# Changes at the VH and VL interface with ribosome maturation factor RimM

The target is ribosome maturation factor RimM from *Candidatus* Hepatoplasma crinochetorum, and the binder is an antibody Fv.

Target sequence: MMQKQLVKKQNSLIWLGTIVNTHGLKGELRILSNSDDLNKSFKKGTKIFLEKNNVPLIVKNYRLHKNFVLIFFENIDTFEEALKLKNKKIYKEANLNIDEEFYLKDLINATVINDDQKSIGIVIDLLHQIAYESIIVKLFLNEKIINIPLVDEFFVDFDSKKHLVYVKVSEEFINESINE

Starting design, with VH and VL each numbered sequentially from 1: VH: QVQLTESGPGLVAPSQSLSITCTVSGFSLTDFAVHWVRQPPGKGLEWLVVILVDDNKVYNSALKSRLSISKDNSKSQVFLKMNSLQTDDTAMYYCARFIPDYYWGQGTTLTVSS VL: DIELTQSPATLSVTPGDSVSLSCRASQSVSFFLHWYQQKSHESPRLLIKYRYILASGIPSRFSGSGSGTDFTLSINSVETEDFGMYFCQQDASDPRTFGGGTKLEIK

Folding the sequences together gives this model.
């Protein structure tokens, strides 16, 4: 019987959108988000992290307007306070099920989604390295191969039901990682 | 439903040029590359060229001097041109997408004959 | 160019037999080796990608193995629908190349 390699998910932050502008004079903010469920993501009391390592903001209320989320955060009550948040990325806690497990082999054939919510490639194999595992990814853009380490710097989450691997890699990382 | 469909002239005289069009549906040419592969009657497959999402092109070096490829993303069409045709260019010509899943067109037959 | 040599050229079997088809590369293709089936007058159909990953909709009686220069496609208990041509293909190096094929035919 082949030994299973299980990976327990860790609590991490995932990208939820970007504050693209202020709205009005009382601290409301305009957010562009690709969240699958805006009500779940932005309901009152939800912790929203401003840049990955910041102290969380607490949602006071929100409303939907065209393709934007208009939001008030607790303690952000003025235009000047809101302006400081313009152009910042926002995040939510990714792992509501910290004890959830998956097998590394389940990553094969998964679609790789970057932190801008773009599909960048497909997992074609695993690479076992001494300190960590990596996924071998064939890119949609140019059909070239990169390796992405499954470490907190790059790995976000795996959705086994949708067969999606969420990562956070820069364009520079992708270009430097191309196996040629 | 992902589909690729080739259309071409069928019969061409030697020394003339081939132009074949691949029309795709169910996906965008801004998302996935398209390849061309040919198969002479009763023989194996020969990869010809790919046009990538970023419009870069990679040619089979043995045929590069005679091949050109282009695409029109808004029309969902890929265009293959081959110059200086000879009788041994007689083959079935396929367009295909190889990522994430593999899809082949039905192919279009080219006969090069006097 | 990487040459892929398939053997045997023809394999005659009775339904229910198990068979193995060989593909040998002129230089290493690592794991970038794929297998196709092609029946008369049809487009190629992917069976196995990256040496062992079963393509969508392909029965589990098909399996692949190998690495580097030597690869094998195995069919456990051949069925009548399995007769046809089988090609290996590499994309480790451009140009991508195909093997000459193995014909699987009824004995």
């Amino acid at each position: 019987m082949m030994q299973k390699q299980l990976v327990k998910k860790q609590n991490s932050l995932i990208w939820l959108g970007t504050i693209v502008n202020t709205h009005g004079l009382k601290g409301e903010l305009r957010i562009l988000s690709n969240s699958d469920d805006l009500n779940k993501s932005f309901k009152k009391g939800t912790k929203i992290f401003l840049e990955k390592n910041n102290v969380p903001l607490i949602v006071k209320n929100y409303r939907l307007h065209k393709n934007f989320v208009l939001i008030f955060f607790e303690n952000i009550d003025t235009f000047e306070e809101a302006l400081k948040l313009k152009n910042k990325k926002i995040y939510k806690e990714a792992n509501l099920n910290i004890d959830e497990e998956f097998y590394l082999k389940d990553l094969i054939n998964a679609t790789v989604i970057n932190d801008d919510q773009k599909s960048i490639g497909i997992v074609i194999d695993l690479l076992h390295q001494i300190a960590y595992e990596s996924i071998i990814v064939k890119l949609f853009l140019n059909e070239k191969i990169i390796n992405i380490p499954l470490v907190d710097e790059f790995f976000v989450d795996f959705d086994s039901k949708k067969h999606l691997v969420y990562v956070k890699v820069s364009e520079e990382f992708i270009n430097e990682s191309i196996n040629e | 439903q992902v589909q690729l469909t080739e259309s071409g002239p069928g019969l061409v005289a030697p020394s003339q040029s081939l132009s074949i069009t691949c029309t795709v549906s169910g996906f965008s040419l801004t998302d996935f590359a398209v390849h061309w592969v040919r198969q002479p009657p009763g023989k194996g497959l020969e990869w010809l060229v790919v046009i990538l999402v970023d419009d870069n092109k990679v040619y089979n070096s043995a045929l590069k001097s005679r091949l050109s490829i282009s695409k029109d993303n808004s029309k969902s069409q890929v265009f293959l041109k081959m110059n200086s045709l000879q009788t041994d260019d007689t083959a079935m010509y396929y367009c295909a997408r190889f990522i994430p899943d593999y899809y082949w067109g039905q192919g279009t037959t080219l006969t090069v004959s006097s | 160019d990487i040459e892929l040599t398939q053997s045997p050229a023809t394999l005659s079997v009775t339904p229910g037999d198990s068979v193995s088809l060989s593909c040998r590369a002129s230089q290493s293709v690592s794991f970038f080796l794929h297998w196709y089936q092609q029946k008369s007058h049809e487009s190629p159909r992917l069976l196995i990608k990256y040496r062992y990953i079963l393509a969508s909709g392909i029965p589990s009686r098909f399996s692949g193995s190998g690495s580097g220069t030597d690869f094998t496609l195995s069919i456990n208990s051949v069925e009548t629908e399995d007769f046809g041509m089988y090609f290996c293909q590499q994309d480790a190096s451009d140009p991508r190349t195909f093997g000459g094929g193995t014909k699987l035919e009824i004995k």

Nothing here is measured: the structures and the binding outcomes alike are computed predictions.

## CDR-H2 and CDR-H3 at Phe140 to Glu143

Trial 1 makes two changes in VH, L52Y in CDR-H2 and P100G in CDR-H3. The pair is a better predicted binder than the starting design and becomes the working design. VH Leu52 packs against target Asn142 and Glu143, and Tyr52 keeps both neighbors. VH Pro100 packs on target Phe140, whereas Gly100 only grazes Ile122. The backbone of VH Phe98 also gains a hydrogen bond to target Lys138. Tyrosine probably suits this polar pair better than leucine, since it adds a hydroxyl to a broad ring, but the trial does not separate the two changes.

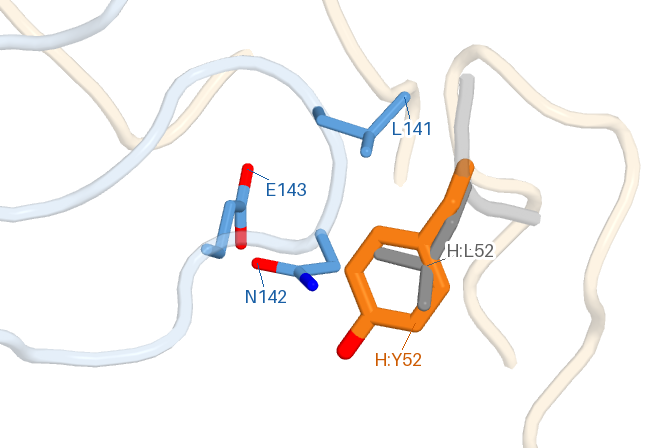
VH L52Y from trial 1, with the old side chain in gray, the new one in orange and target residues Leu141, Asn142 and Glu143 in blue. Here and below, any dashes link polar atoms that lie close in one sampled model; some don't hold up in repeat predictions, and the text doesn't count them.

Trial 2 combines VH H35N in CDR-H1 with VL F32W in CDR-L1. The pair is predicted to be strongly damaging, so the working design stands. There, VH His35 hydrogen-bonds to target Glu143 and VL Phe32 packs on target Ile145. The model gives no trustworthy placement for the variant, so its new contacts cannot be read. Tryptophan is larger than phenylalanine and may not fit beside Ile145, though the asparagine could equally be at fault.

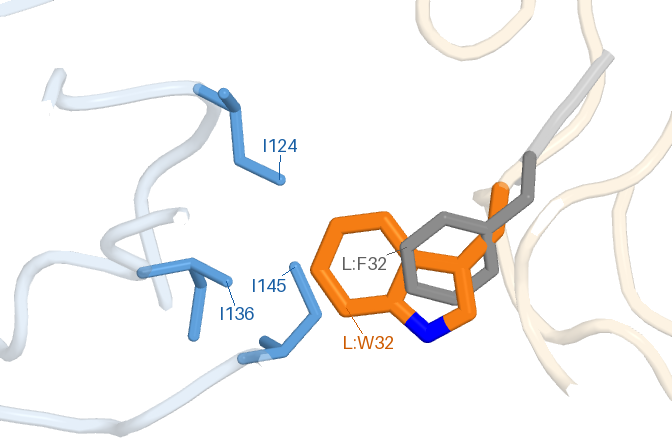
VL F32W from trial 2, shown with target residues Ile124, Ile136 and Ile145.

Trial 3 changes VH D54K in CDR-H2 and VH I99V in CDR-H3. It is a far poorer predicted binder than the working design, which is kept. VH Asp54 packs on target Leu141, while VH Ile99 packs on target Ile122, Lys138 and Phe140. Again the variant's placement is too uncertain to show what replaces these contacts. Lysine reverses the charge at position 54 and is longer, which may disturb the loop, but the result belongs to the pair.

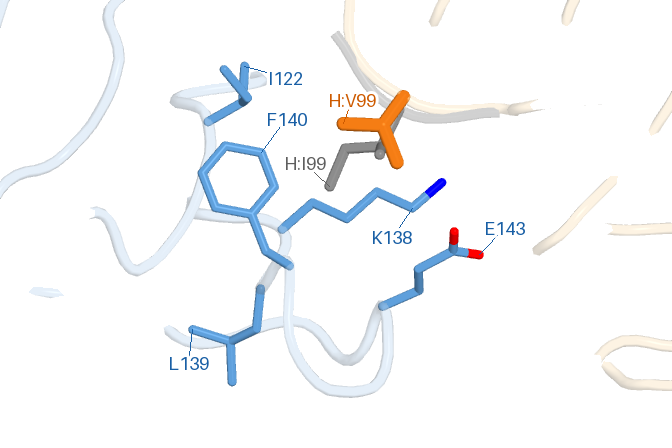
VH I99V from trial 3, laid onto the earlier design's pose, with target residues Ile122, Lys138, Leu139, Phe140 and Glu143.

Trial 4 sets VH V53G in CDR-H2 beside VH I99V in CDR-H3. Together they are predicted to bind more tightly, and the variant becomes the working design. VH Val53 packs on target Leu141; Gly53 instead makes a backbone-to-backbone hydrogen bond with that residue. VH Val99 still packs on target Lys138 and Phe140 but gives up Ile122. VH Ala33 gains packing on target Glu143, and the Phe98 backbone bond to Lys138 is lost. A bare glycine may let the two backbones approach, though the gain cannot be assigned to either change. Valine at 99 is evidently acceptable in this setting, which shifts suspicion for trial 3 toward D54K without proving it.

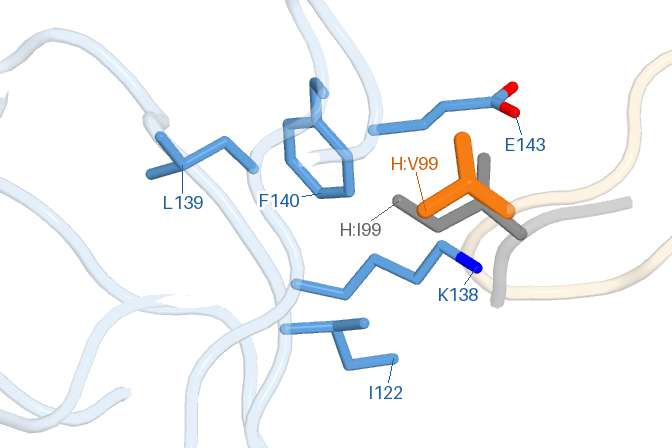
VH I99V from trial 4, shown with target residues Ile122, Lys138, Leu139, Phe140 and Glu143.

Trial 5 returns proline to CDR-H3 through the single change VH G100P. It is predicted to be tolerated, with about the same binding, and the working design is retained. VH Gly100 lightly touches target Ile122 and Phe140; Pro100 packs on both, and VH Val99 gains packing on target Glu143. The added contacts bring no predicted benefit, perhaps because proline's small surface adds little here. This hints that P100G contributes little to trial 1, although the surrounding design has since changed.

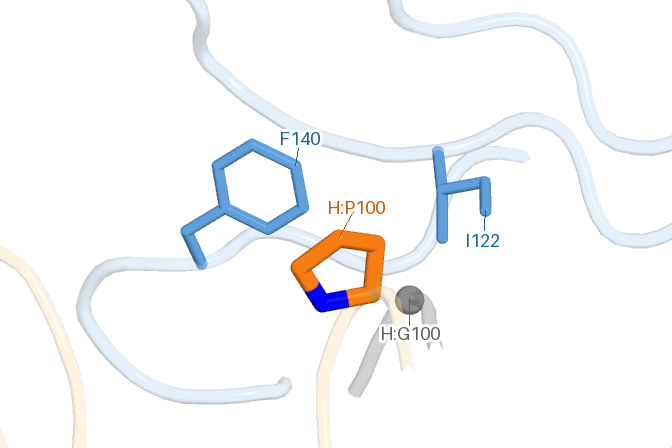
VH G100P from trial 5, shown with target residues Ile122 and Phe140.

## The VL loops near Ile108, Ile124 and Lys138

Trial 6 makes two VL changes, I53D in CDR-L2 and D91Q in CDR-L3. The result is a much poorer predicted binder, and the working design is unchanged. VL Ile53 packs on target Ile108, but Asp53 hydrogen-bonds to target Asn109 instead. VL Asp91 forms a salt bridge with target Lys138, which Gln91 replaces with a hydrogen bond. The variant thus trades a greasy contact and a charge pair for two polar contacts, a plausible reason for the loss, with the share of each change unknown.

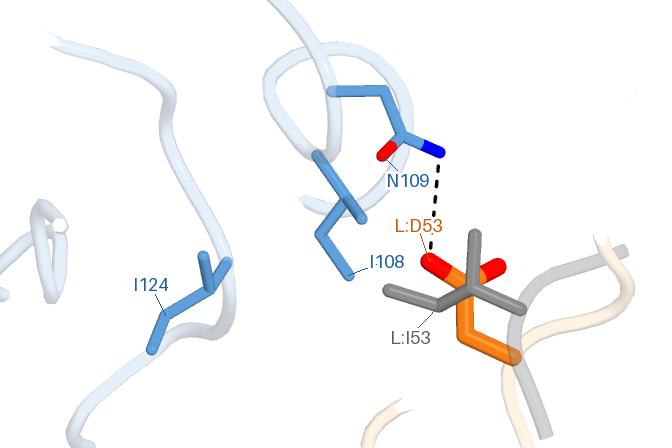
VL I53D from trial 6, shown with target residues Ile108, Asn109 and Ile124.

Trial 7 pairs VH D54I in CDR-H2 with VL Y50V in CDR-L2. The pair is predicted to be severely harmful, and the working design holds. VH Asp54 packs on target Leu141; VL Tyr50 packs on target Ile124 and hydrogen-bonds to target Lys138. No reliable arrangement emerges for the variant. Valine has neither the ring nor the hydroxyl of tyrosine, so the VL contacts would be hard to replace, but D54I may matter as much.

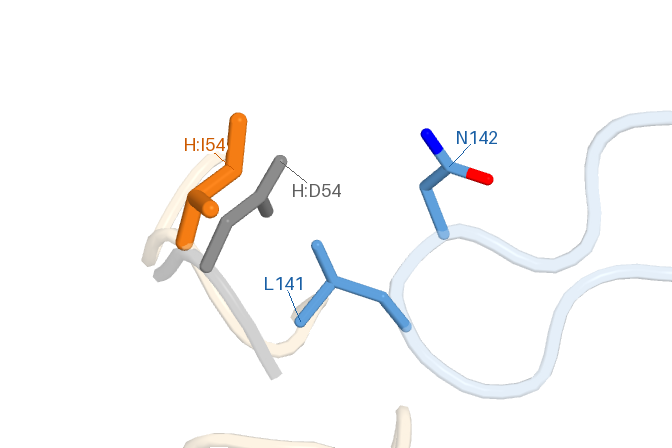
VH D54I from trial 7, laid onto the earlier design's pose, with target residues Leu141 and Asn142.

## CDR-H1 and CDR-H2 over Phe140 to Glu143

Trial 8 alters neighboring CDR-H1 residues, VH D31V and VH F32L. This variant is predicted to bind far more weakly, so it is not carried forward. VH Asp31 makes a backbone-to-backbone hydrogen bond with target Leu141, while Val31 packs on target Phe140 instead. VH Leu32 keeps the packing that Phe32 has on Phe140. The Phe98 backbone regains its bond to Lys138 and Val99 reaches Glu143, but Ala33 loses Glu143. Leucine lacks an aromatic ring to set against Phe140, which may add to the cost of the lost backbone bond.

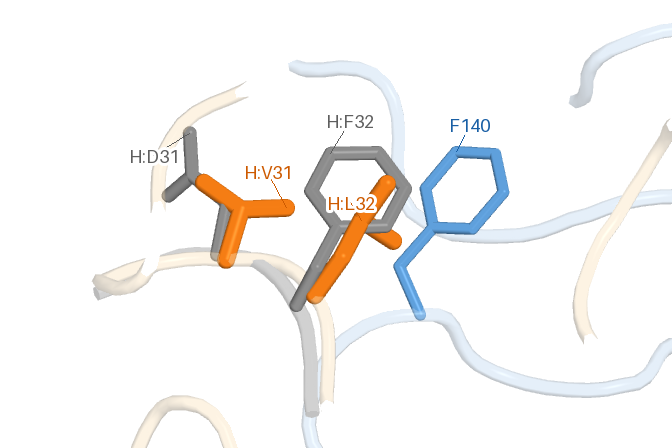
VH D31V and F32L from trial 8, shown with target residue Phe140.

Trial 9 joins VH D31F in CDR-H1 to VH Y52S in CDR-H2. It is a far poorer predicted binder, leaving the working design in place. The whole pose moves. VH Phe31 now packs on target Trp15, Leu32, Ser33 and Asn34, and VH Ser52 touches Asn142 but no longer Glu143. VH Gly26 and Leu29 gain backbone hydrogen bonds to target Leu38 and Asn67, and VH Thr30 packs on Leu32. A large aromatic at 31 may favor this other surface, while serine is too small to replace tyrosine's reach.

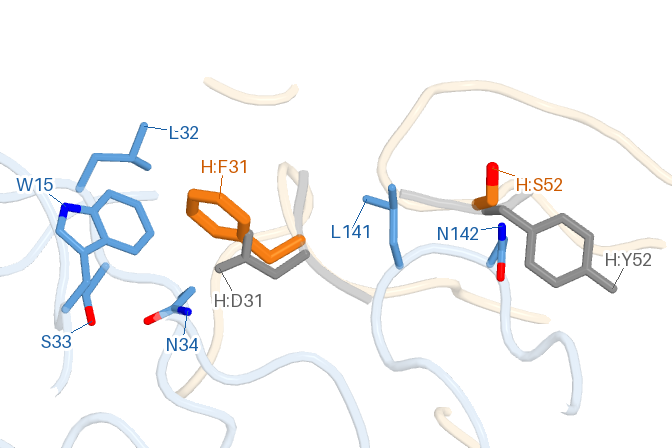
VH D31F and Y52S from trial 9, with the old binder laid onto the new pose and target residues Trp15, Leu32, Ser33, Asn34, Leu141 and Asn142.

Trial 10 introduces VH G53Y in CDR-H2 and VH F98R in CDR-H3. The pair is predicted to be highly damaging, and the working design remains. VH Gly53 holds its backbone-to-backbone bond with target Leu141, and VH Phe98 lies only at the margin of target Glu143. The variant has no dependable pose. Tyrosine puts a bulky ring where there was no side chain, which may crowd the backbone contact, but F98R is not tested separately.

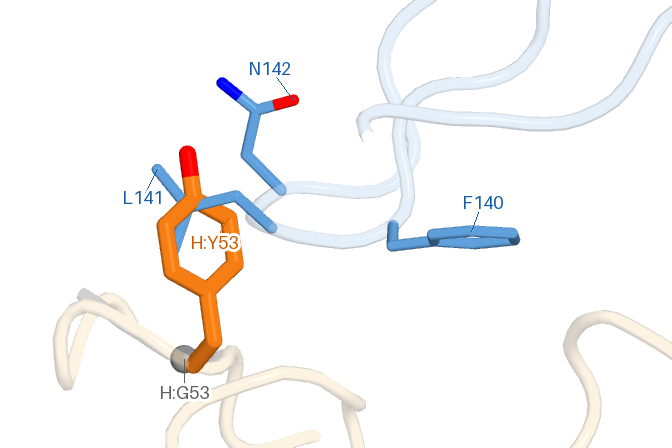
VH G53Y from trial 10, laid onto the earlier design's pose, with target residues Phe140, Leu141 and Asn142.

Trial 11 tests VH Y52W in CDR-H2 alone. This one change is predicted to be very harmful, so the working design is kept. VH Trp52 still packs on target Asn142 and Glu143, as Tyr52 does, but neighboring VH Asp54 loses its packing on target Leu141. Tryptophan is bulkier and may push the loop aside. The modest shift in contacts does not fully account for so large a drop.

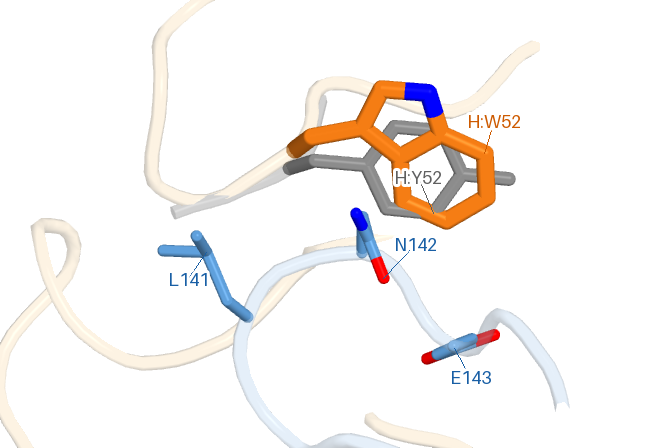
VH Y52W from trial 11, shown with target residues Leu141, Asn142 and Glu143.

Trial 12 changes VH T30V in CDR-H1 and VH Y52R in CDR-H2. Its predicted binding is much weaker, and the working design persists. VH Thr30 makes only slight contact with target Leu141, whereas VH Tyr52 packs on Asn142 and Glu143. The variant's position cannot be trusted. Arginine's charge might seem suited to Glu143, yet it lacks tyrosine's aromatic surface; that may explain the loss, if T30V is not responsible.

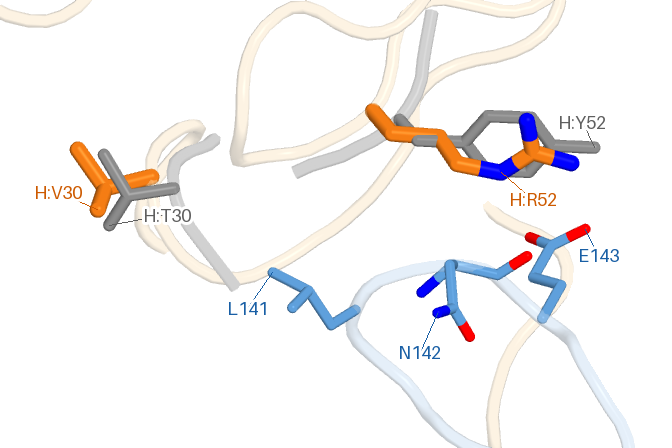
VH Y52R and T30V from trial 12, laid onto the earlier design's pose, with target residues Leu141, Asn142 and Glu143.

Trial 13 makes the single CDR-H1 change VH D31I. It is predicted to be strongly damaging by itself, and the working design stays. VH Asp31 loses its backbone-to-backbone hydrogen bond with target Leu141, and Ile31 packs on target Phe140. Greasy contact apparently does not repay the lost bond. Because valine at 31 shows the same exchange in trial 8, D31V may account for much of that earlier loss.

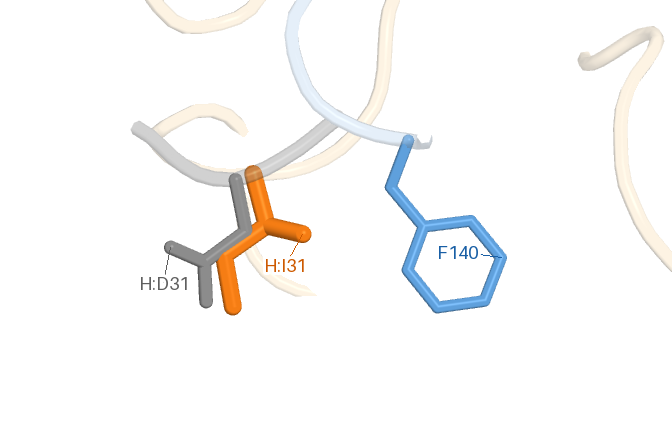
VH D31I from trial 13, shown with target residue Phe140.

## VL framework and CDR-L3 at Asn109 and Glu143

Trial 14 places two phenylalanines in VL, K49F in the framework and R96F in CDR-L3. The variant is a far poorer predicted binder and is set aside. VL Lys49 hydrogen-bonds to target Asn109. VL Arg96 forms a salt bridge with target Glu143, despite sitting near the like charge of target Lys138. No firm pose results. Phenylalanine can supply neither the charge nor the polar bond, a likely reason for the loss, though either change might suffice.

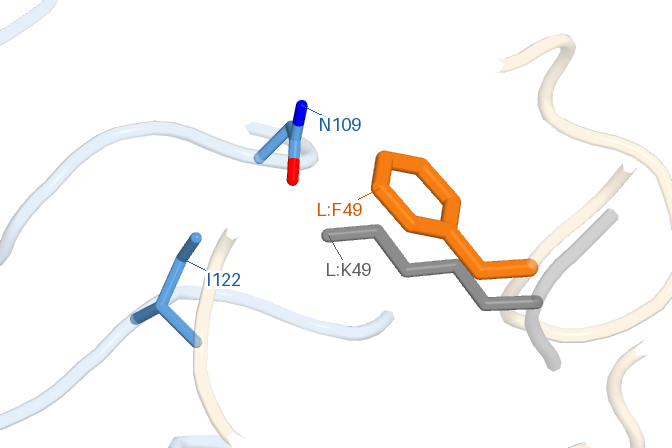
VL K49F from trial 14, laid onto the earlier design's pose, with target residues Asn109 and Ile122.

## CDR-H2, CDR-L3 and CDR-H1 around Leu141 and Glu143

Trial 15 changes adjacent CDR-H2 residues, VH Y52H and VH G53K. The pair is predicted to be greatly disadvantageous, and the working design is unaltered. It has VH Tyr52 on target Asn142 and Glu143, and VH Gly53 bonded through its backbone to target Leu141. The variant's contacts remain unresolved. Histidine offers a smaller ring, and lysine adds a long chain where glycine has none; either could upset the loop.

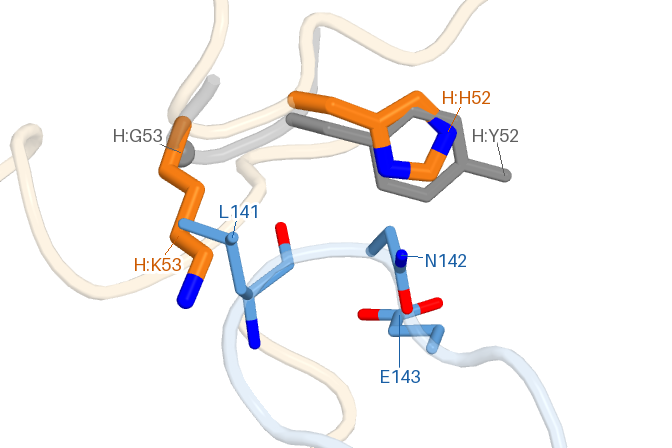
VH Y52H and G53K from trial 15, laid onto the earlier design's pose, with target residues Leu141, Asn142 and Glu143.

Trial 16 combines VH G53M in CDR-H2 with VL D91G in CDR-L3. It is predicted to bind far more weakly, and the working design is retained. VH Gly53 has the backbone bond to target Leu141, and VL Asp91 has the salt bridge to target Lys138. The model finds no convincing pose for the variant. Glycine cannot pair with the lysine's charge, which offers one reason, while methionine's bulk at 53 offers another.

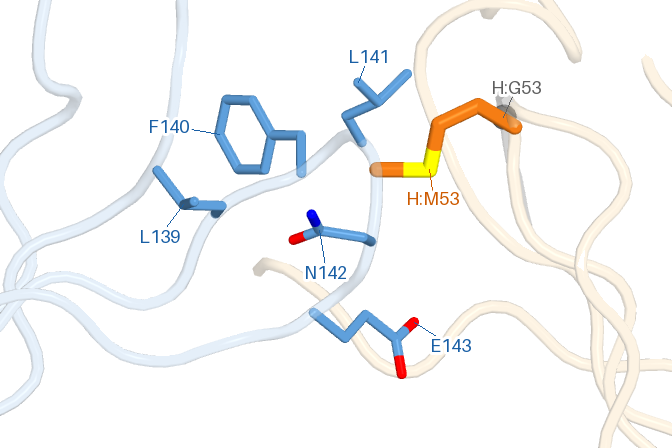
VH G53M from trial 16, laid onto the earlier design's pose, with target residues Leu139, Phe140, Leu141, Asn142 and Glu143.

Trial 17 makes the single change VH A33G in CDR-H1. It is predicted to be advantageous and becomes the working design. VH Ala33 packs on target Glu143, while Gly33 only skims Phe140 and Glu143. In exchange, VH Val99 gains packing on Glu143, and VL Ile53 gains packing on target Ile124. Removing a methyl group may allow a closer fit nearby.

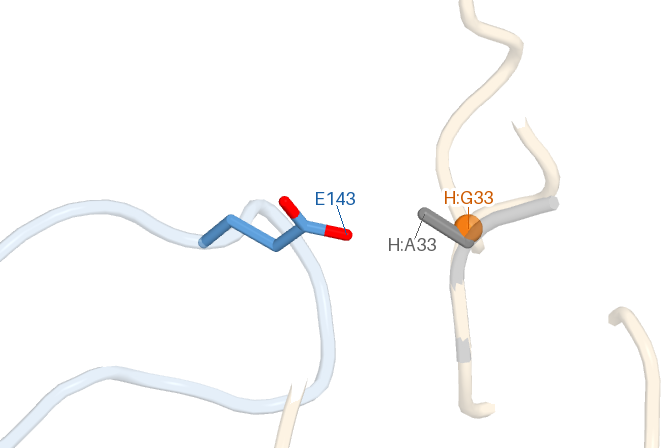
VH A33G from trial 17, shown with target residue Glu143.

## The final design and what this target wants

The working design after trial 17 is the overall best, and a far better predicted binder than the start. It carries VH A33G, L52Y, V53G, I99V and P100G, with VL unchanged.

Final design: VH: QVQLTESGPGLVAPSQSLSITCTVSGFSLTDFGVHWVRQPPGKGLEWLVVIYGDDNKVYNSALKSRLSISKDNSKSQVFLKMNSLQTDDTAMYYCARFVGDYYWGQGTTLTVSS VL: DIELTQSPATLSVTPGDSVSLSCRASQSVSFFLHWYQQKSHESPRLLIKYRYILASGIPSRFSGSGSGTDFTLSINSVETEDFGMYFCQQDASDPRTFGGGTKLEIK

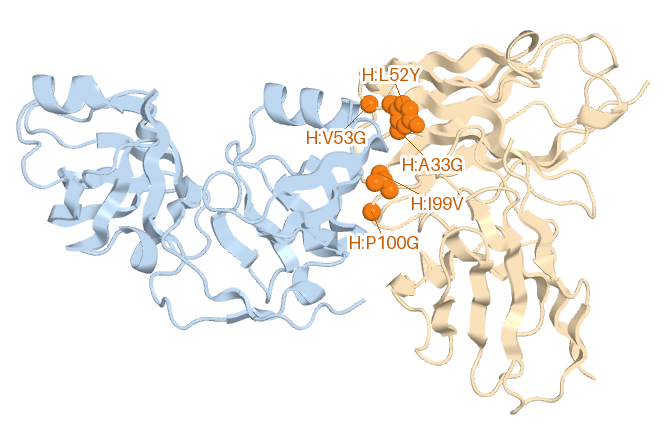
The whole final complex, with the target in pale blue, the binder in pale orange and the side chains that differ from the start as orange spheres.

The predictions favor a VH surface that follows target Phe140 to Glu143 closely. Tyrosine is the preferred residue tried at VH 52, beside Asn142 and Glu143. Tryptophan fails there alone; serine, arginine and histidine fail only in pairs. Aspartate at VH 31 deserves keeping, since isoleucine alone is damaging and valine and phenylalanine fail in combination. Glycine suits VH 33 better than alanine. At VH 53, glycine appears in the best design, while tyrosine, lysine and methionine all occur in failed pairs, so bulk there is best avoided. Valine is acceptable at VH 99, and position 100 tolerates glycine or proline.

On the VL side, the predictions favor keeping opposite charges together: Asp91 with target Lys138, Arg96 with Glu143, and Arg51, which is never varied, with Asp125. They also favor greasy or aromatic residues at VL 31, 32, 50 and 53, near the target's isoleucines, and a polar Lys49 near Asn109. The evidence for these VL positions, as for VH His35 and Asp54, comes from paired changes or from contacts alone, so it supports caution more than firm rules.